The starting design is a nanobody modelled against a CheY-like response regulator receiver domain from Methanomicrobiales. It sits across the target's helices and a neighbouring loop, using all three CDRs and part of its framework.

Target sequence: MAYRILLMDDEPAICEITGILLKKLGYDPTIAVTGEEALAEYKKGRENGNPYDVIILDLTIPGGMGGREVISIIRESDPDVKVLVSSGDLSDPAIISYADYGFSGVLAKPYNKVGLDQAIKSVLSS

Starting nanobody: EVQLQASGGGLVQAGGSLRLSCAASRSLDDFPYVGWYRQAPGKQRELVASILRNGYTNYPDSVKGRFAISRDNAENTVYLQMNSLKPEDTAVYYCNTYENIDSGFWGQGTQVTVSS

In silico complex, binder last:
């Protein structure tokens, strides 16, 4: 069974390209374009007995919940799910001190297939 | 069960201010997230402010600098201070919280109408 990956990002090009890369790497991706959709997908997976193995959260979603908000809610009931925070602003405190925010690791933008795979494997092994 | 009560809406002239209140039926420390959303007729509901338990706030560009969210743990209330109001801010405003992923709660809406 392929690892299930939930990607939250509002940029269509990133969603399309990353979805393709995840499939080529042998992962099973699902895309959410808002934080609210990401929470709904995460909850649905838990309720159906088919939880996501890794969640990738864009730090900032214009006009909606970003990664900080989503992780705060998830960690109230799930201390264990592996969550990568993704951002192009590596100076943000949520990136520098990601563990304090409840994230399991960082996926720096821009990323390619190798960087994506390395980040996912790193949180799966920890 | 959690009950949220939003209040403070009304009619105001452009350039004016309103403060909305979202009173929770128990301690705000139980909620990692409180958000204010608005919905104008024919539009999707949109986030206009949120505050996390740790104090982090988030605003879309359309209200940044004009709206301020805050929490008062002693009163179990989250406030939305809306300044420099524009007709485009006319909407029903809702507060929302999560206790955790399984327990999300919405308050009843309060109407804000900004006249030109």
């Amino acid at each position: 069974m392929a690892y299930r990956i939930l990607l939250m990002d509002d940029e269509p090009a990133i969603c399309e390209i990353t979805g393709i890369l995840l499939k080529k790497l042998g992962y099973d991706p699902t895309i959410a374009v808002t934080g609210e959709e990401a929470l709904a997908e995460y909850k649905k997976g838990r309720e159906n007995g088919n939880p996501y193995d890794v969640i990738i959260l864009d730090l900032t979603i214009p006009g909606g919940m970003g990664g900080r908000e989503v992780i705060s809610i998830i960690r109230e009931s799930d201390p264990d799910v592996k969550v990568l925070v993704s951002s192009g602003d590596l100076s943000d405190p949520a990136i520098i001190s990601y563990a304090d925010y409840g994230f399991s690791g960082v996926l720096a933008k821009p990323y390619n297939k190798v960087g994506l795979d390395q980040a996912i494997k790193s949180v799966l092994s920890s | 069960e959690v009950q949220l009560q939003a209040s403070g809406g009304g009619l105001v002239q452009a350039g004016g201010s309103l403060r909305l209140s979202c009173a929770a039926s128990r301690s705000l420390d139980d909620f990692p997230y409180v958000g204010w959303y608005r919905q104008a007729p024919g539009k999707q509901r949109e986030l206009v402010a949120s505050i996390l338990r740790n104090g982090y706030t988030n605003y879309p560009d359309s209200v940044k600098g004009r709206f301020a969210i805050s929490r008062d743990n002693a009163e179990n209330t989250v406030y939305l201070q809306m300044n420099s109001l524009k007709p485009e801010d006319t909407a029903v405003y809702y507060c929302n919280t999560y206790e955790n992923i399984d327990s999300g709660f919405w308050g009843q809406g309060t109407q804000v109408t900004v006249s030109s």

Residues are numbered sequentially along each chain, not by an antibody scheme. In CDR1, Pro32 rests on target Ser72, Ile73 and Glu76, and Tyr33 covers target Met65, Glu69 and Ile73. In CDR2, Leu52 and Tyr56 lie against target Arg68, which Tyr56 also hydrogen-bonds, while Arg53 forms a salt bridge with target Glu76. In CDR3, Tyr98 and Ile101 meet the surface around target Leu39, and Asp102 sits near the like-charged target Glu47. Framework residues Tyr37 and Leu47 reach target Glu36 and Gly64, respectively.

All structures and effects described here come from computation, not from experiment.

With aspartate in place of the nanobody's Asn54, predicted binding weakens. The asparagine only grazes target Tyr101, whereas the aspartate forms a salt bridge with target Arg68. However, binder Tyr56 loses its hydrogen bond to that arginine, and binder Ile101 loses contact with target Tyr42. A new charge pair may cost more than it gains when its partner is already engaged.

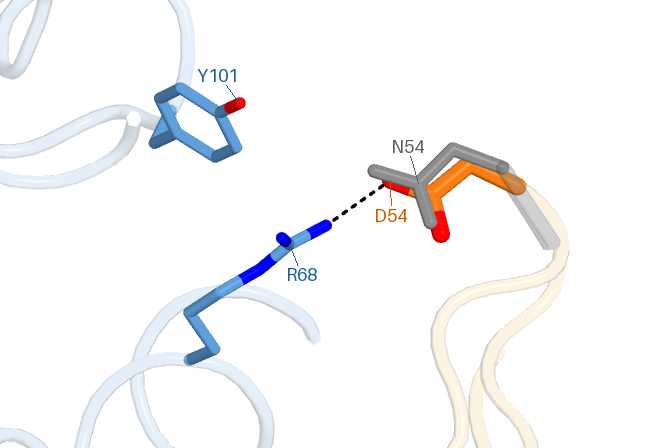
Aspartate in place of Asn54 near target Arg68 and Tyr101, with the old side chain gray, the new one orange and target residues blue. The close-ups each come from a single predicted structure, whose polar contacts are dashed; the text counts only contacts that most of the models share.

The next candidate carries arginine in place of Pro32 and histidine in place of Arg53; predicted binding is diminished. Arg32 hydrogen-bonds to the backbone of target Ser72 but gives up proline's contact with target Ile73. His53 loses the salt bridge to target Glu76. Either loss could matter, and the starting design stands.

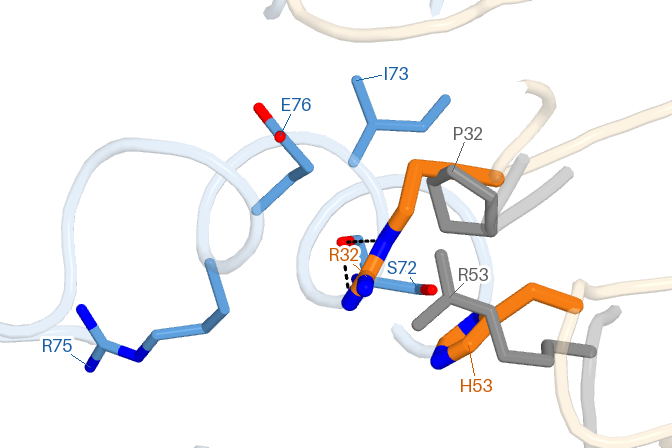
Arginine in place of Pro32 and histidine in place of Arg53, with target Ser72, Ile73, Arg75 and Glu76.

Owing to glutamate in place of Leu52, the modelled complex weakens greatly. Leucine lies against both Arg68 and Glu69 of the target. Glutamate pairs with the arginine but brings its negative charge close to Glu69, and binder Tyr56 again loses its hydrogen bond. Although binder Ser50 gains a hydrogen bond to Glu69, these adjacent opposite charges seem better served by a neutral side chain.

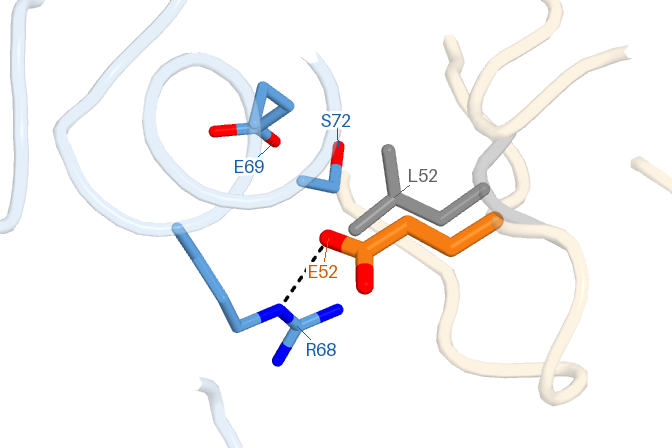
Glutamate in place of Leu52, with target Arg68, Glu69 and Ser72.

Relative to the best design so far, tyrosine in place of Arg53 is predicted to strongly disfavor complex formation. Tyrosine cannot replace the salt bridge to target Glu76, which suggests that this charge pair is an anchor. The candidate cannot be placed reliably on the target, so its own contacts are unknown.

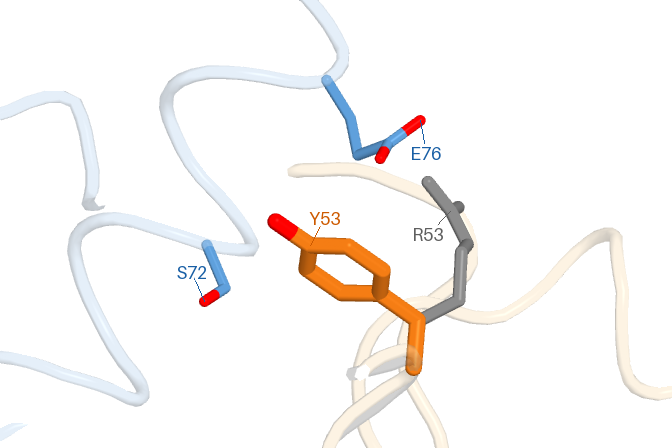
Tyrosine in place of Arg53, with target Ser72 and Glu76.

What alanine in place of Pro32 does to predicted binding is improve it. Alanine still touches target Ile73 and Glu76 but no longer rests on Ser72, and binder Leu52 loses contact with target Arg68. These contacts do not explain the gain; perhaps the loop settles more easily without proline's ring. Ala32 is carried forward.

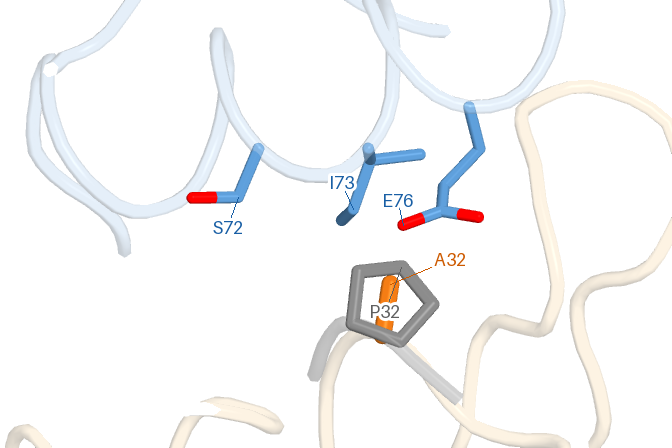
Alanine in place of Pro32, with target Ser72, Ile73 and Glu76.

With phenylalanine in place of Tyr98, computed binding holds about steady. Both rings lie on target Leu39, Met65 and Ile73, so the hydroxyl appears to add little on this hydrophobic patch. The best design so far keeps its tyrosine.

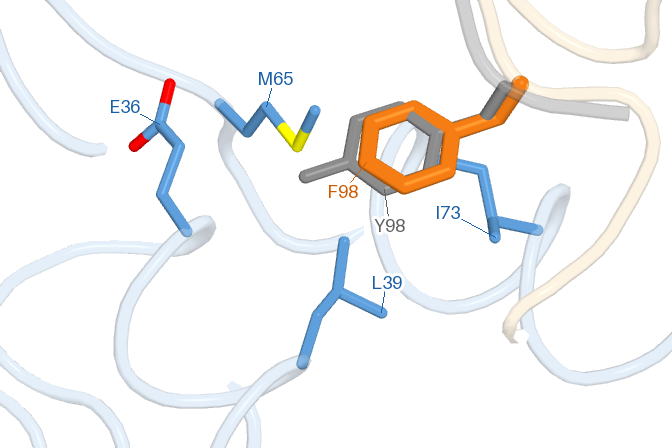
Phenylalanine in place of Tyr98, with target Glu36, Leu39, Met65 and Ile73.

Another candidate has tryptophan in place of Tyr98 and valine in place of Ile101; predicted binding is enhanced. Trp98 covers target Leu39 and Ile73, though not Met65. Val101 keeps target Tyr42 and trades Leu39 and Lys43 for Ile73 and Ile74, while binder Asp102 gains a salt bridge to target Lys43. A larger ring and a smaller neighbour may fit the patch better together, but neither can be credited alone. Both are carried forward.

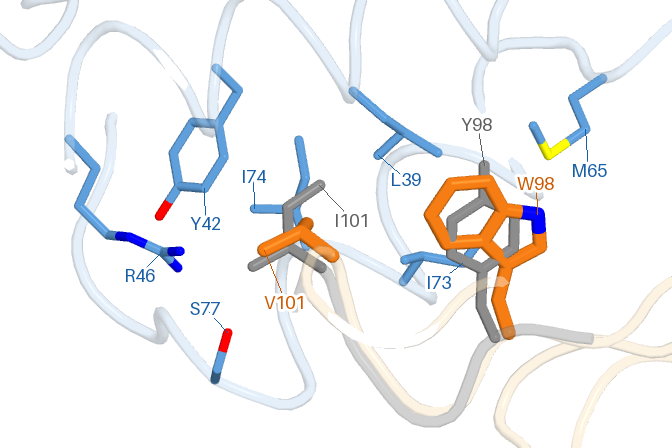
Tryptophan in place of Tyr98 and valine in place of Ile101, with target Leu39, Tyr42, Met65, Ile73 and Ile74.

Owing to isoleucine in place of Asp102, the complex is expected to weaken sharply. In the best design so far, the aspartate forms salt bridges with target Lys43 and Arg46. Isoleucine offers only a backbone hydrogen bond to Lys43. Losing the attraction to these basic residues apparently outweighs any relief from the repulsion of target Glu47.

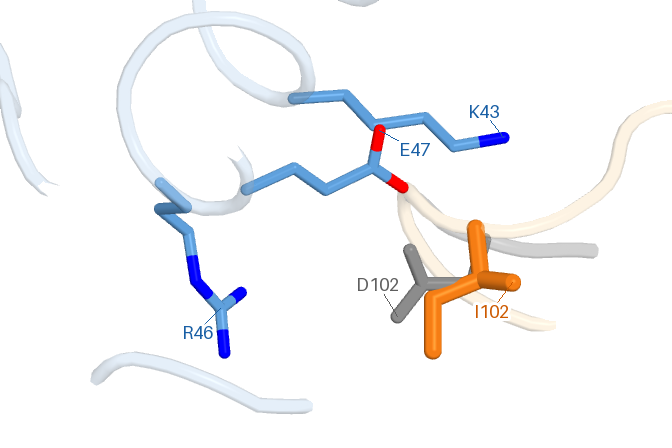
Isoleucine in place of Asp102, with target Lys43, Arg46 and Glu47.

Relative to the best design so far, phenylalanine in place of Tyr56 together with isoleucine in place of Asp102 seems to strongly disfavor the modelled complex. Phe56 lies on target Arg68 as tyrosine does, and the salt bridges at 102 vanish again. New contacts, including a hydrogen bond from binder Asn58 to target Glu69, do not compensate. Since Ile102 alone is already very costly, this says little about Phe56.

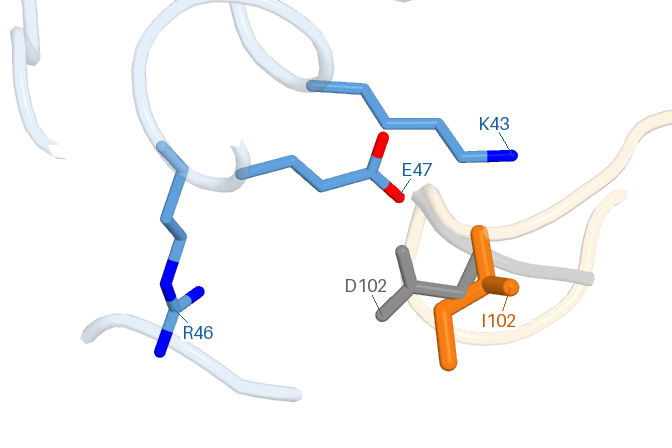
Isoleucine in place of Asp102 in the double substitution, with target Lys43, Arg46 and Glu47.

What tyrosine in place of Ala32 and lysine in place of Tyr33 do to predicted binding is reduce it greatly. The original pair covers target Met65, Glu69, Ile73 and Glu76, and the candidate yields no dependable bound arrangement. Crowding at 32 and a charge on the partly hydrophobic surface under 33 are both plausible causes.

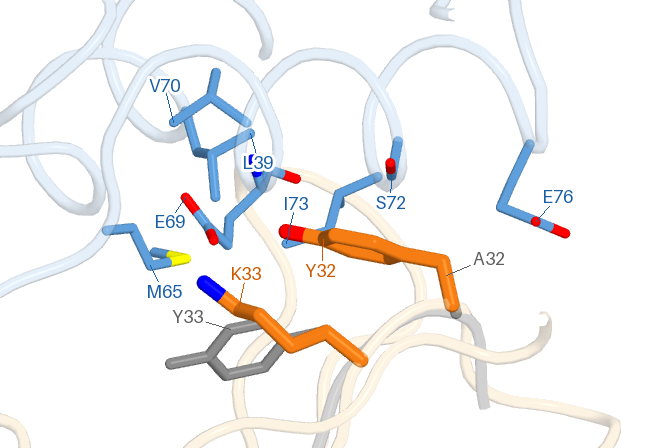
Tyrosine in place of Ala32 and lysine in place of Tyr33, laid onto the earlier design's pose, with target Met65, Glu69, Ile73 and Glu76.

With phenylalanine in place of Tyr33 and isoleucine in place of Leu52, predicted binding improves. Each keeps its predecessor's target partners: Met65, Glu69 and Ile73 for Phe33, and Arg68, Glu69 and Ser72 for Ile52. Nearby, the backbone of binder Ala32 gains a hydrogen bond to target Ser72, and binder Asn58 settles against target Glu69. The two conservative substitutions may let their neighbours seat more closely, and they are carried forward as a pair.

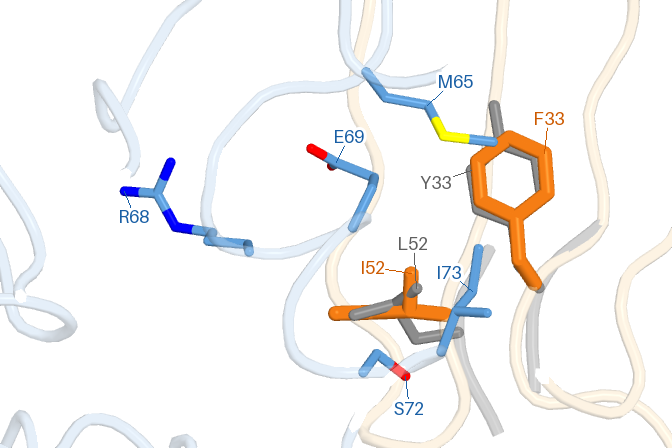
Phenylalanine in place of Tyr33 and isoleucine in place of Leu52, with target Met65, Arg68, Glu69, Ser72 and Ile73.

The next candidate bears glutamate in place of Phe33 and threonine in place of Asn58; computed binding is greatly diminished. No trustworthy pose emerges, so only the old contacts offer clues. Glutamate would replace a ring on target Met65 and Ile73 with a negative charge near target Glu69. Threonine might miss the hydrogen bond that Asn58 makes to the backbone of target Gly64.

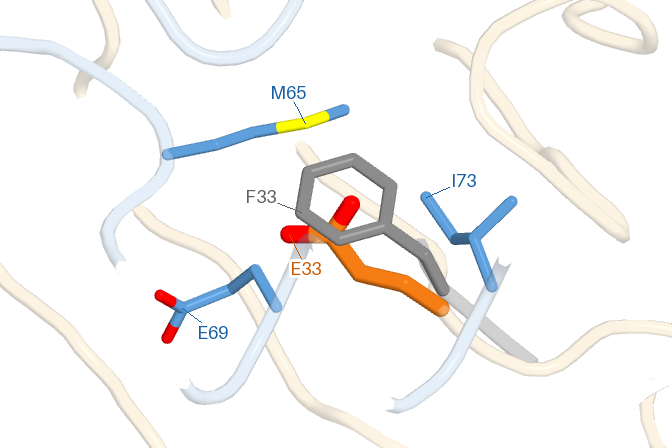
Glutamate in place of Phe33, laid onto the earlier design's pose, with target Met65, Glu69 and Ile73.

Owing to phenylalanine in place of Tyr56 and methionine in place of Asn100, the modelled complex weakens markedly. In the best design so far, Tyr56 hydrogen-bonds to target Arg68; phenylalanine keeps only the packing. Met100 rests on target Ser77, which asparagine merely brushes. Binder Val101 gains contact with target Lys43, while binder Asn58 leaves target Glu69. The missing hydroxyl may matter, but its effect cannot be separated from the methionine's.

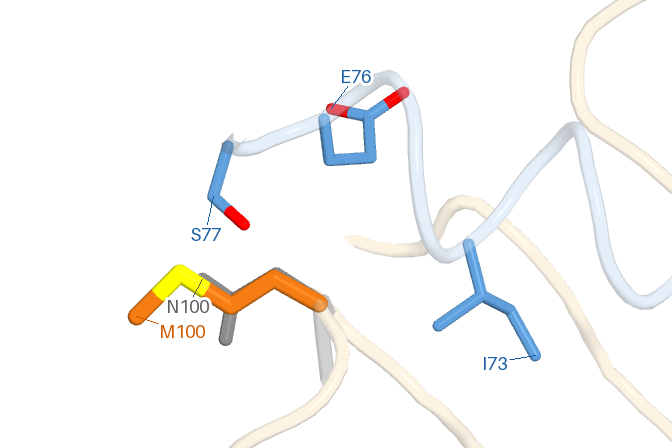
Methionine in place of Asn100, with target Ile73, Glu76 and Ser77.

Relative to the best design so far, leucine in place of Ile52 with arginine in place of Asp102 is predicted to disfavor complex formation. Leucine touches the same target residues, but the Ala32 hydrogen bond to target Ser72 and the Asn58 contact with target Glu69 disappear. Arg102 forfeits the salt bridge to target Arg46 and forms none with Glu47. Both substitutions could contribute.

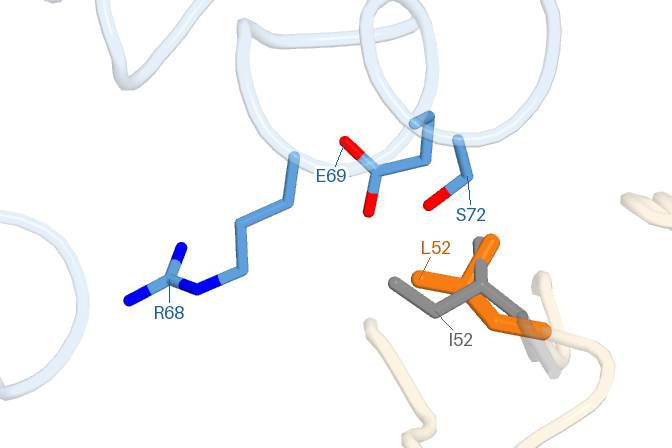
Leucine in place of Ile52, with target Arg68, Glu69 and Ser72.

What threonine in place of Asn96 and phenylalanine in place of Val101 do to computed binding is reduce it. Position 96 has little contact with the target either way. Phe101 keeps target Tyr42 but leaves Ile73 and Ile74 for the more polar Lys43, Arg46 and Ser77, and binder Asp102 loses its salt bridge to Arg46. The ring may be too large for valine's niche, though an indirect effect of Thr96 remains possible.

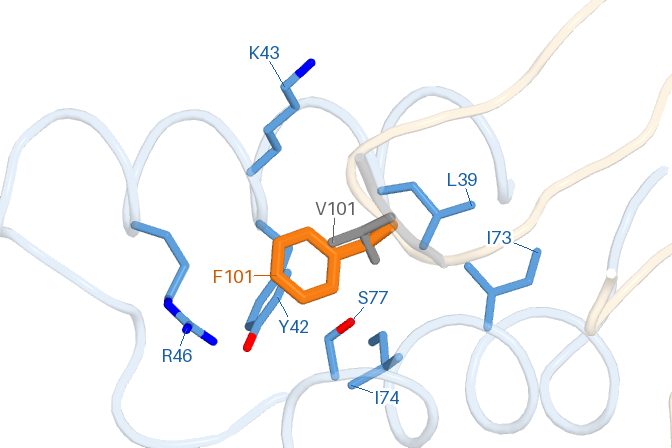
Phenylalanine in place of Val101, with target Tyr42, Lys43, Arg46, Ile73, Ile74 and Ser77.

With serine in place of Ala32 and leucine in place of Trp98, predicted binding weakens. Serine reproduces alanine's contacts. Tryptophan spans target Leu39, Met65 and Ile73 in the best design so far, whereas leucine reaches only Ile73, although binder Leu47 picks up Met65. Reduced coverage of the hydrophobic patch is a likely cause, but neither substitution is tested alone.

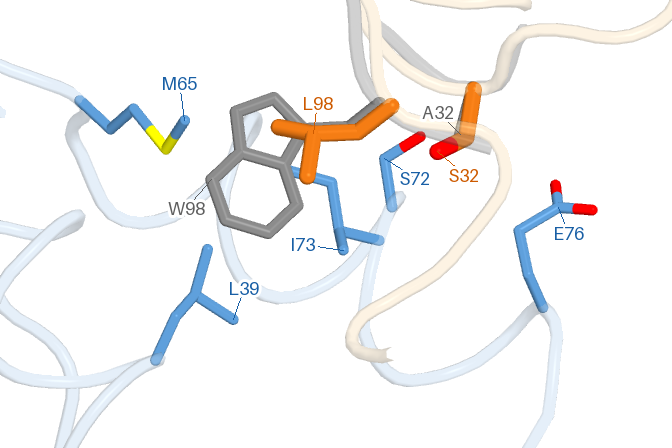
Serine in place of Ala32 and leucine in place of Trp98, with target Leu39, Met65, Ser72, Ile73 and Glu76.

The best design overall combines Ala32, Phe33, Ile52, Trp98 and Val101. It is predicted to bind far better than the starting nanobody, and its interface is modelled with confidence.

Final nanobody: EVQLQASGGGLVQAGGSLRLSCAASRSLDDFAFVGWYRQAPGKQRELVASIIRNGYTNYPDSVKGRFAISRDNAENTVYLQMNSLKPEDTAVYYCNTWENVDSGFWGQGTQVTVSS

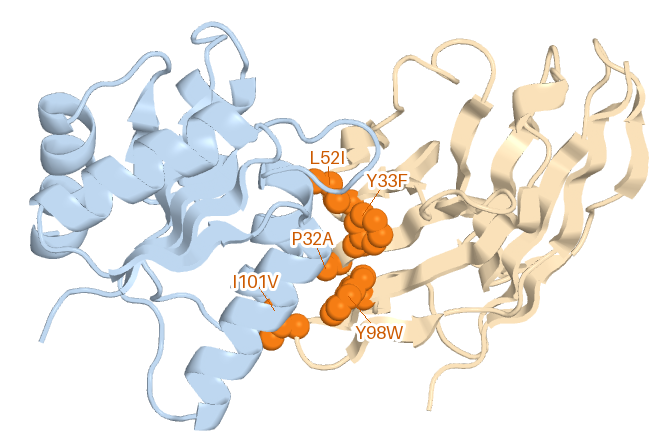
The whole final complex, with the target pale blue, the nanobody pale orange and the side chains that differ from the start as orange spheres.

For this target, the predictions favor a binder that covers the hydrophobic surface formed by Leu39, Tyr42, Met65, Ile73 and Ile74. That means aromatic rings at binder positions 33 and 98, best as phenylalanine and tryptophan among the combinations tried, flanked by a small alanine at 32 and a compact valine at 101. A neutral, branched side chain such as isoleucine at 52 suits target Arg68 and Glu69.

Around that centre, they favor matched charges: binder Arg53 for target Glu76, and binder Asp102 for target Arg46 and nearby Lys43. The preferred model also retains hydrogen bonds from binder Tyr56 to target Arg68, from Asn58 and the Leu47 backbone to the target's glycine loop, and from Tyr37 to target Glu36, though their individual worth is untested.

The predictions argue against removing either charge pair or placing acids at binder positions 52 and 54. Less certainly, because the evidence comes from paired substitutions, they also discourage charge at 33, very bulky side chains at 32 or 101, and a smaller aliphatic residue at 98. A new contact is best judged alongside the existing ones it displaces.